The starting design is a nanobody directed at a DUF2249 domain-containing protein from Betaproteobacteria.

Target sequence: MNATTIDRIVVPTVPREQRHATIFARFDALAVGGAFEILNDHDPMPLYFQFDQLRAGQFTWDYLQRGPEEFLVRIGRTRAGAAAGAVENCGDDSTSGCACSGT

Starting nanobody: QVQLQESGGGLVQAGGSLRLSCTVSGRTFSDGYLGWFRQAAGKGREFVAAMRWSGDSTYHTDSVKGRFTISKDSAKNTMYLQMNSLKPEDTAVYYCAHLEITRGSVTGRATTNWGQGTQVTVSS

Backbone model:
């Protein structure tokens, strides 16, 4: 049993202005294949769209419970981000044309 | 895949009104969300409003509450954003988005389709 393998953020306990930074930092710290959960008192659907804009192709979003009082979402990482190199470079050259452009 | 087409954007003076439309083609929705997002020049895409397709639940960001109203016409597969009392800060490209929730063996998986966007410009 893996009862302790998935971290959960109880979003209402996080100060409102820190919520985005906390959630994205947790995601960026995941290994590929890893996941964490968020528990919220309303549908965090706007956050899904921010993931789709900022981490497109790198994540999954699964509703484990869809209200009415509690929304439980598992957010999984399917591909490495900035730390691994999918983005490094490009980042190896900040033109962002780095590895992609061959500079 | 679902295709989304926005229309209704344009130039309007501050205090004016516009109605945006998002027509959905492809498969019929049974459970999910349609929403409006906007992106001002040089900024990230910002949530504006959304509604659940199979019910009456609607959501609006605070800066548009009381001025913008989201609605749907299920017979036409169309979602609307009625924008009243427009301000120059509302100037942006407005995108329709569809969040589809696919029931799996254990969970509902979310995926997204985006429209092309329609420009709204509010002059002072």
């Amino acid at each position: 049993m893996n009862a302790t393998t998935i971290d959960r953020i109880v979003v209402p306990t996080v100060p409102r202005e820190q919520r985005h930074a906390t959630i994205f930092a947790r995601f960026d710290a995941l290994a590929v294949g890893g996941a964490f959960e968020i528990l919220n008192d309303h549908d965090p659907m706007p956050l899904y769209f921010q993931f789709d804009q900022l981490r497109a192709g790198q994540f999954t979003w699964d509703y484990l419970q869809r209200g009415p009082e509690e929304f439980l979402v598992r957010i999984g990482r399917t591909r490495a981000g900035a730390a691994a190199g999918a983005v490094e470079n490009c980042g190896d050259d900040s033109t962002s044309g780095c590895a992609c452009s061959g500079t | 895949q679902v295709q989304l087409q926005e229309s209704g954007g344009g130039l309007v003076q501050a205090g004016g009104s516009l109605r945006l439309s998002c027509t959905v083609s492809g498969r019929t929705f049974s459970d999910g969300y349609l929403g409006w997002f906007r992106q001002a020049a040089g900024k990230g895409r910002e949530f504006v409003a959304a509604m659940r397709w199979s019910g009456d639940s609607t959501y609006h960001t605070d800066s548009v509450k009381g001025r913008f109203t989201i609605s749907k016409d299920s017979a036409k597969n169309t979602m609307y954003l009625q924008m009243n009392s427009l301000k120059p800060e509302d100037t942006a490209v407005y995108y329709c988005a569809h969040l589809e929730i696919t029931r799996g063996s254990v969970t509902g998986r979310a995926t997204t389709n985006w429209g092309q966007g329609t420009q709204v410009t509010v002059s002072s």

All structures and outcomes here are computed rather than measured. Numbering is sequential along each chain, and residues belong to the nanobody unless assigned to the target.

CDR3 runs along a target strand, with Gly108 and Ala110 making backbone hydrogen bonds to target Tyr63 and Trp61. Tyr33, Phe47, Ala50 and Tyr59 gather around target Met45, while Leu99 and Thr112 cover the target's helical Tyr48 and Phe49. This design is the first template, the best so far from which variants are made.

What happens with p.Arg109Leu/p.Ala110Pro, where Arg109 forms a salt bridge with target Asp62 and Ala110 touches target Tyr48 and Trp61? The variant ranks worse, and no reliable pose emerges. Leucine has no charge and proline no backbone NH for strand pairing, so either could be responsible.

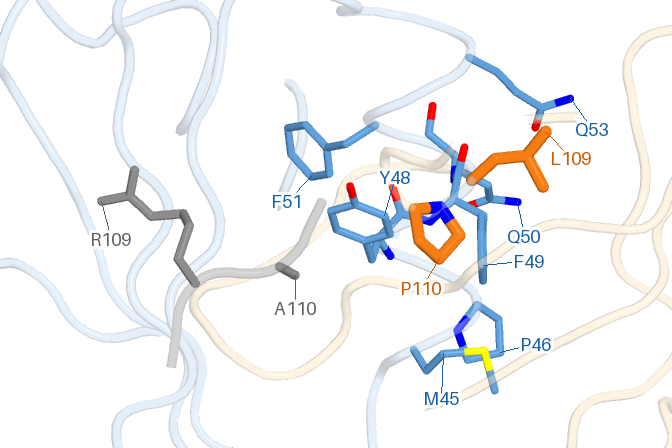
The p.Arg109Leu/p.Ala110Pro variant laid onto the template's pose, with old side chains gray, new ones orange and target residues, including Met45, Tyr48 and Phe49, blue. Each close-up shows one of several predicted models, with close polar atoms joined by dashes; the text counts only contacts that most of the models share.

Gly108 meets target Tyr63 through its backbone, so what does p.Gly108Glu do? Predicted binding is essentially unchanged, and the template stays. Glutamate keeps the hydrogen bond and adds a salt bridge to target Arg66, whose benefit may be offset by the cost of shedding water.

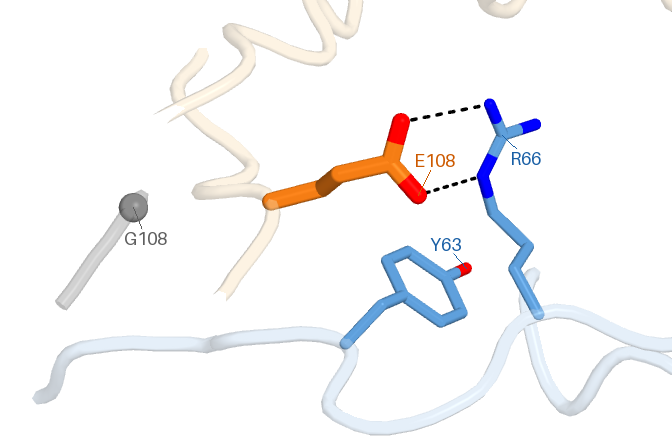
The p.Gly108Glu substitution beside target Tyr63 and Arg66.

How about p.Tyr59Leu/p.Arg103Pro, when Tyr59 rests on target Met45 and Arg103 has no lasting contact? It ranks lower and cannot be placed with confidence. Losing the aromatic ring or constraining CDR3 with proline might explain this.

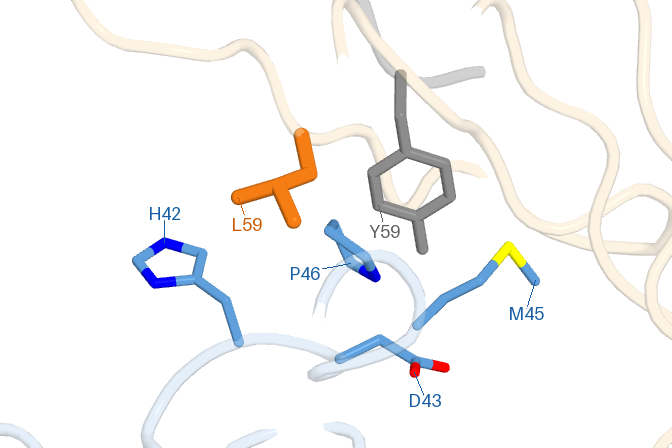
The p.Tyr59Leu substitution near target His42, Asp43, Met45 and Pro46.

What follows from p.Asp56Ser/p.Ala110Leu, which changes an aspartate with no steady partner and the alanine against target Tyr48 and Trp61? This variant ranks far higher and becomes the template. Leu110 keeps alanine's contacts, backbone bond included, and also reaches target Met45, while Ser56 remains unengaged. Elsewhere, Tyr33 meets target Arg66 and Arg45 forms a salt bridge with target Asp52. Leucine plausibly fills a hydrophobic space, although the two substitutions are not tested apart.

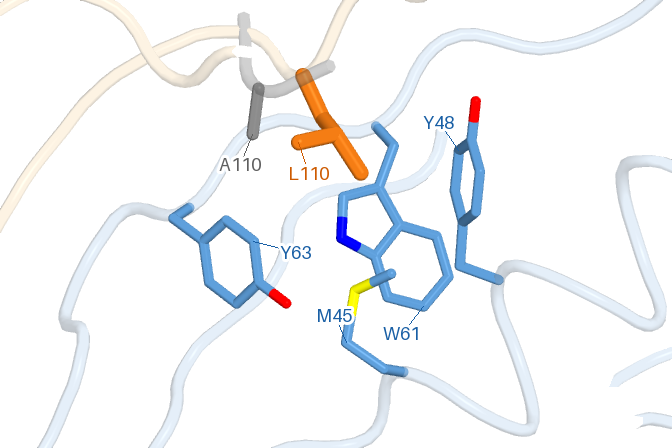
The p.Ala110Leu substitution among target Met45, Tyr48, Trp61 and Tyr63.

Gly32 has no regular contact and Leu99 now lies against target Tyr48, so how does p.Gly32Asp/p.Leu99Tyr fare? The modelled interface improves, and both substitutions are carried forward. Asp32 finds no partner, but Tyr99 spans target Met45, Tyr48 and Phe49. As the pose shifts, Leu110 gains target Tyr63, Phe37 trades target Phe49 for target Asp52 and Gln53, and Tyr33 leaves target Arg66. A broad ring probably suits this nonpolar patch, though Asp32 may contribute indirectly.

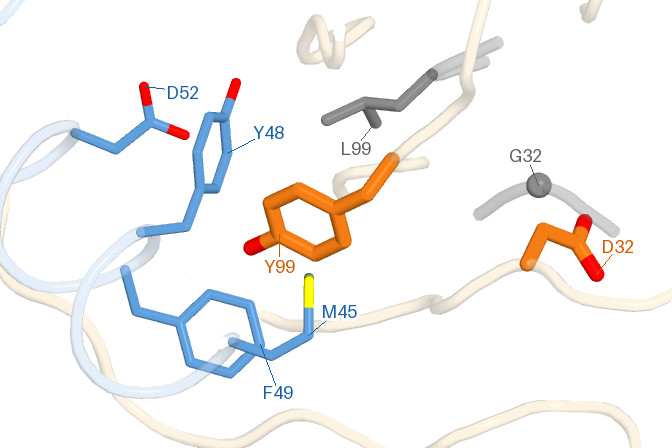
The p.Gly32Asp/p.Leu99Tyr substitutions with target Met45, Tyr48, Phe49 and Asp52.

And p.Leu34Met, at a CDR1 position without steady target contact? It ranks better and is the new template. Methionine makes no steady contact either, but the nanobody settles differently, with Phe37, Phe47, Ala50 and Tyr59 against target Phe49. Direct contacts do not explain the gain, which may come from altered packing within the nanobody.

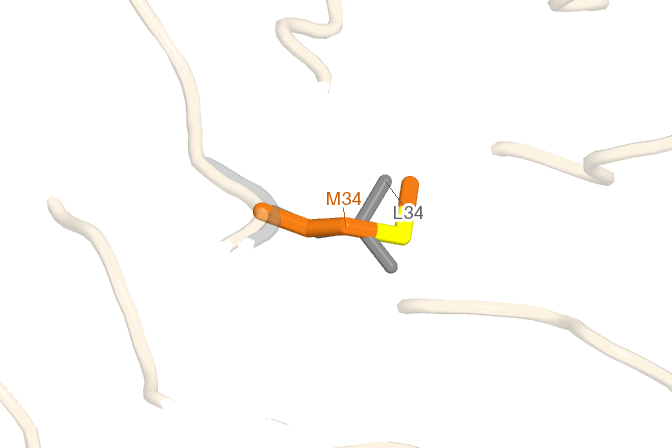
The p.Leu34Met substitution, with the old binder laid onto the new pose.

With Tyr59 now on target Pro46 and Phe49, what comes of p.Tyr59Lys? Predicted binding is greatly reduced, and the pose becomes uncertain. A flexible, charged chain is presumably a poor replacement for a ring against these nonpolar residues.

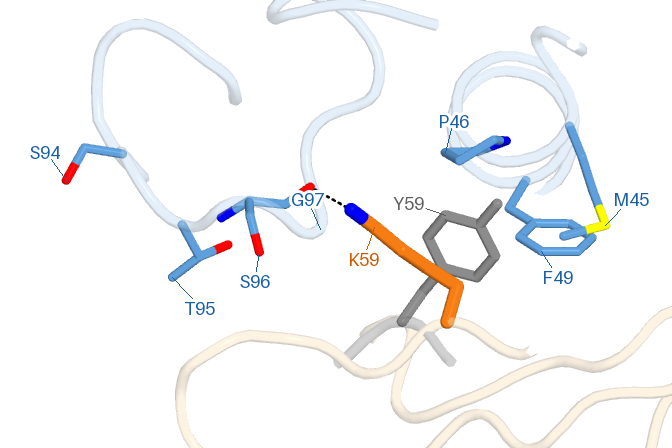
The p.Tyr59Lys substitution near target Met45, Pro46, Phe49 and Ser94 to Gly97.

Arg109 lies across target Thr60 and pairs with target Asp62, so how does p.Arg109Tyr compare? It ranks far worse. The pose moves, and tyrosine holds no lasting contact. This suggests that the long, positive side chain helps secure CDR3 along the target strand.

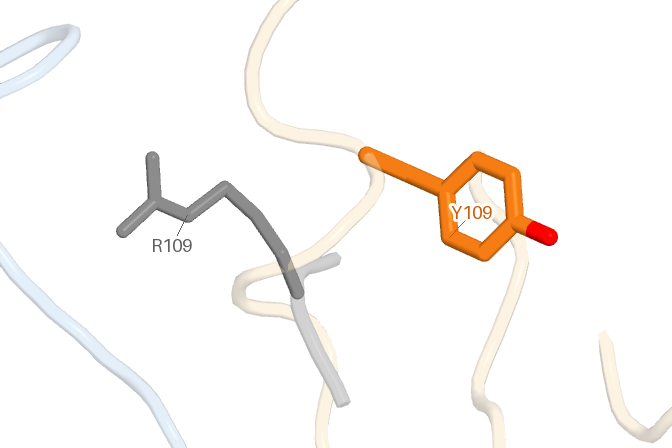
The p.Arg109Tyr substitution, with the old binder laid onto the new pose.

What of p.Tyr33Arg/p.Tyr99Pro, when both tyrosines touch target Met45 and Tyr99 also covers target Tyr48 and Phe49? The modelled interface deteriorates sharply. In a shifted pose, Arg33 retains target Met45 and forms a salt bridge with target Asp43, but Pro99 loses target Met45. Tyr59 also leaves target Phe49, and Thr107 leaves target Leu64. The new charge pair apparently cannot make up for lost packing or possible loop distortion.

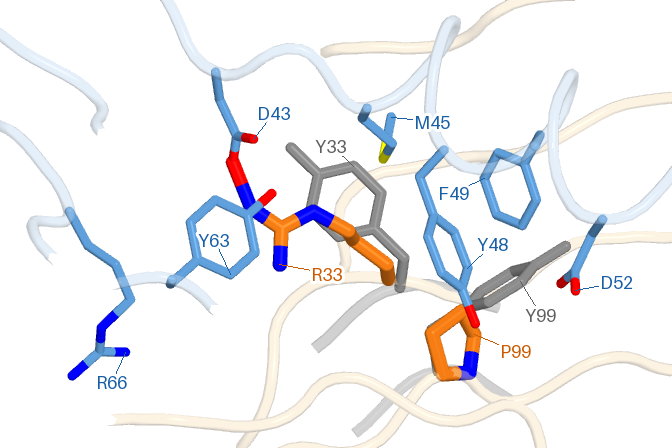
The p.Tyr33Arg/p.Tyr99Pro substitutions with target residues including Asp43, Met45, Tyr48 and Phe49.

What if p.Tyr99His alone changes the ring over target Met45, Tyr48 and Phe49? The variant ranks far lower. Histidine keeps the first two contacts but misses target Phe49, and Phe37 loses target Gln53. The smaller, more polar ring seems unable to cover the whole patch.

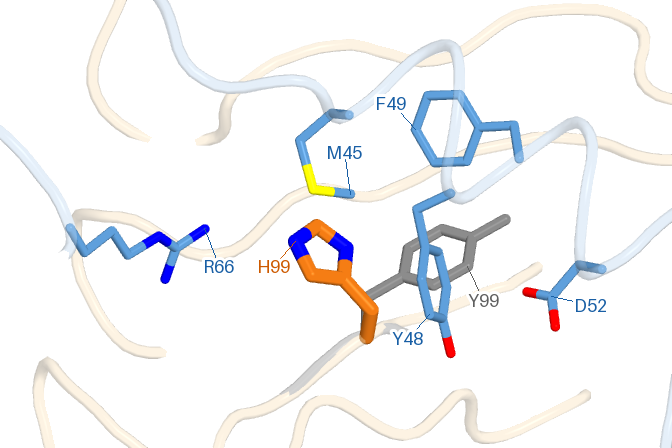
The p.Tyr99His substitution with target Met45, Tyr48, Phe49, Asp52 and Arg66.

Leu110 sits among target Met45, Tyr48, Trp61 and Tyr63, so where does p.Leu110Phe rank? Far below the template. Phenylalanine touches only target Tyr48, and the backbone bond to target Trp61 is gone. The displaced nanobody loses framework contacts with target Asp52 and Gln53, while target Arg66 gains a salt bridge with Asp31 but lies near the like-charged Arg52. The ring is probably too bulky for this hollow.

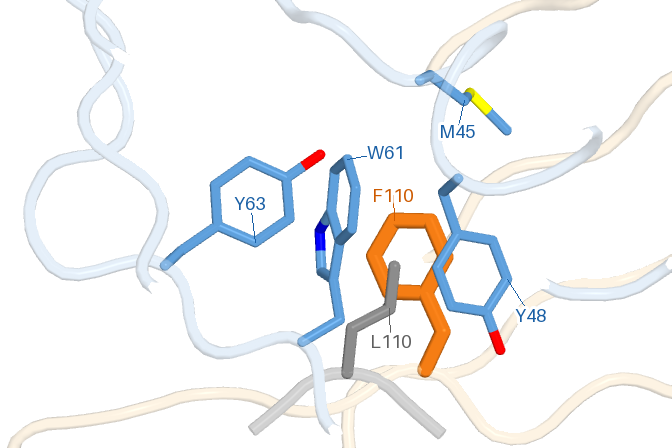
The p.Leu110Phe substitution among target Met45, Tyr48, Trp61 and Tyr63.

What results from p.Tyr33Asn/p.Thr112Gly, given that Tyr33 leans on target Met45 and Thr112 hydrogen-bonds to target Tyr48 and Asp52? Predicted binding falls steeply, with no dependable pose. Asparagine offers less nonpolar surface, while glycine removes a hydroxyl and loosens the backbone, and either could matter.

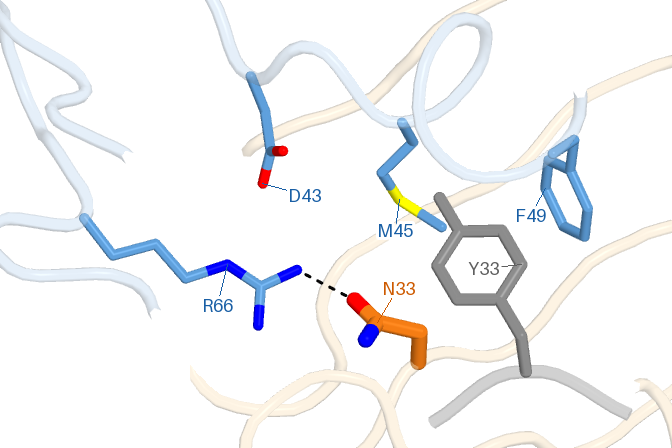
The p.Tyr33Asn substitution near target Asp43, Met45, Phe49 and Arg66.

Ala50 touches target Phe49, so what is the effect of p.Ala50Thr? The variant ranks much worse. Threonine keeps that contact, but the pose changes, separating Tyr59 from target Pro46 and Phe49, and Glu46 from target Gln53. The branched side chain may wedge apart closely fitted surfaces.

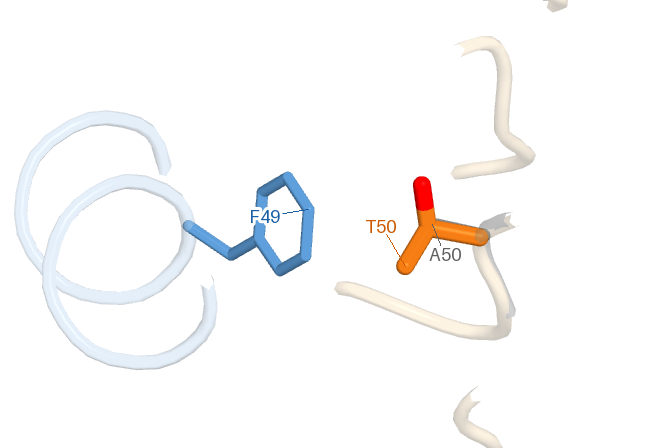
The p.Ala50Thr substitution beside target Phe49, with the old binder laid onto the new pose.

How does p.Ile101Glu/p.Val106Thr do, where both original residues touch target Arg66 and Ile101 also meets target Tyr63? It ranks far lower, and its placement is unresolved. Although glutamate could in principle pair with arginine, these positions may depend on nonpolar contact with the target's tyrosine ring and arginine stem. Their separate effects are unknown.

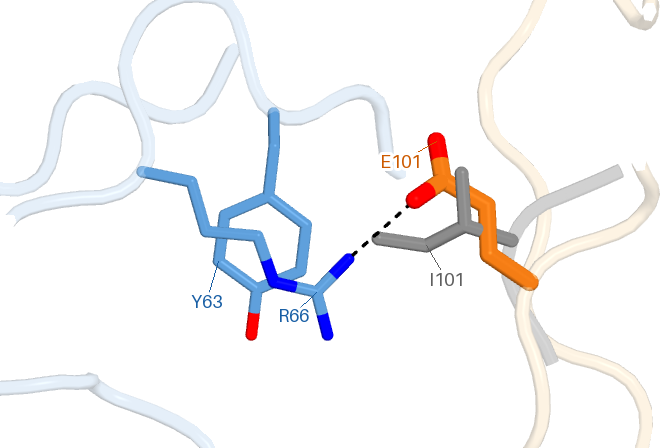
The p.Ile101Glu substitution beside target Tyr63 and Arg66.

What about p.Val106Lys, replacing just the valine against target Arg66? It ranks about the same and is not kept. Lysine only grazes target Tyr63 and Arg66, so valine's contact appears dispensable, and the flexible chain may hold its charge clear of the arginine.

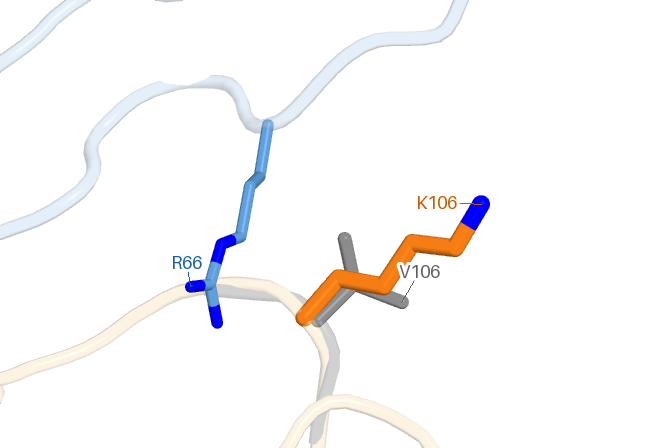
The p.Val106Lys substitution beside target Arg66.

What happens when p.Tyr99Arg/p.Arg109Tyr swaps the ring on target Met45, Tyr48 and Phe49 with the arginine at target Thr60 and Asp62? Predicted binding is much reduced, and no convincing pose is found. Since p.Arg109Tyr already ranks far worse alone, any added cost of placing a charge on the nonpolar patch remains uncertain.

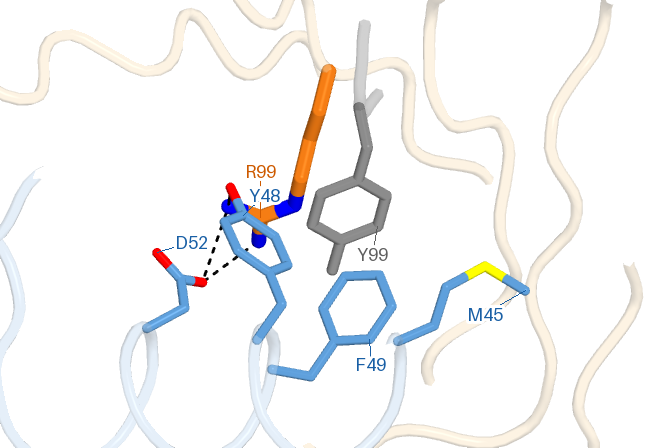
The p.Tyr99Arg substitution with target Met45, Tyr48, Phe49 and Asp52.

Where does p.Tyr59Thr/p.Leu110Ile land, changing the ring on target Pro46 and Phe49 and the leucine among target Met45, Tyr48, Trp61 and Tyr63? The modelled interface deteriorates greatly. Ile110 preserves leucine's contacts, whereas Thr59 retains only target Phe49. Glu46 loses target Gln53, Thr112 loses its backbone bond to target Tyr48, and target Arg66 again pairs with Asp31 close to Arg52. The missing ring is a plausible cause, but isoleucine's branching may also play a part.

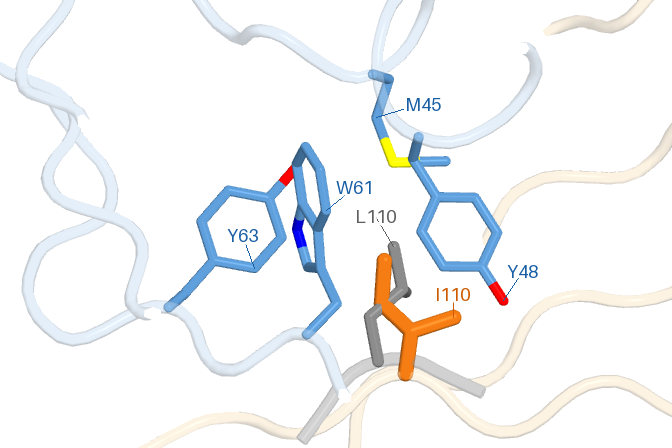
The p.Leu110Ile substitution among target Met45, Tyr48, Trp61 and Tyr63.

The best design overall is p.Gly32Asp/p.Leu34Met/p.Asp56Ser/p.Leu99Tyr/p.Ala110Leu. It ranks far better than the start, and its interface is predicted with confidence.

Final sequence: QVQLQESGGGLVQAGGSLRLSCTVSGRTFSDDYMGWFRQAAGKGREFVAAMRWSGSSTYHTDSVKGRFTISKDSAKNTMYLQMNSLKPEDTAVYYCAHYEITRGSVTGRLTTNWGQGTQVTVSS

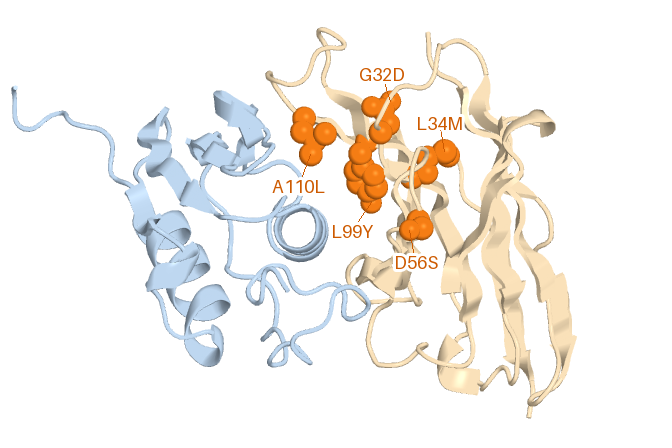
The final complex, with the target pale blue, the binder pale orange and side chains that differ from the start as orange spheres.

What, then, does this target want from a binder? The predictions favor broad nonpolar coverage of target Met45, Tyr48 and Phe49, together with backbone pairing from positions 108 and 110 to target Tyr63 and Trp61. They prefer tyrosines at 59 and 99, leucine at 110, a small alanine at 50, arginine at 109 facing target Asp62, and methionine at 34 away from the contact surface. Support for aromatic Tyr33, hydrophobic Ile101 and hydrogen-bonding Thr112 comes only from paired substitutions.

The predictions disfavor extra bulk at 50 or 110, smaller or charged replacements for the tyrosines at 59 and 99, and loss of the arginine at 109. Lysine at 106 and glutamate at 108 are tolerated, but an added salt bridge alone brings no predicted gain.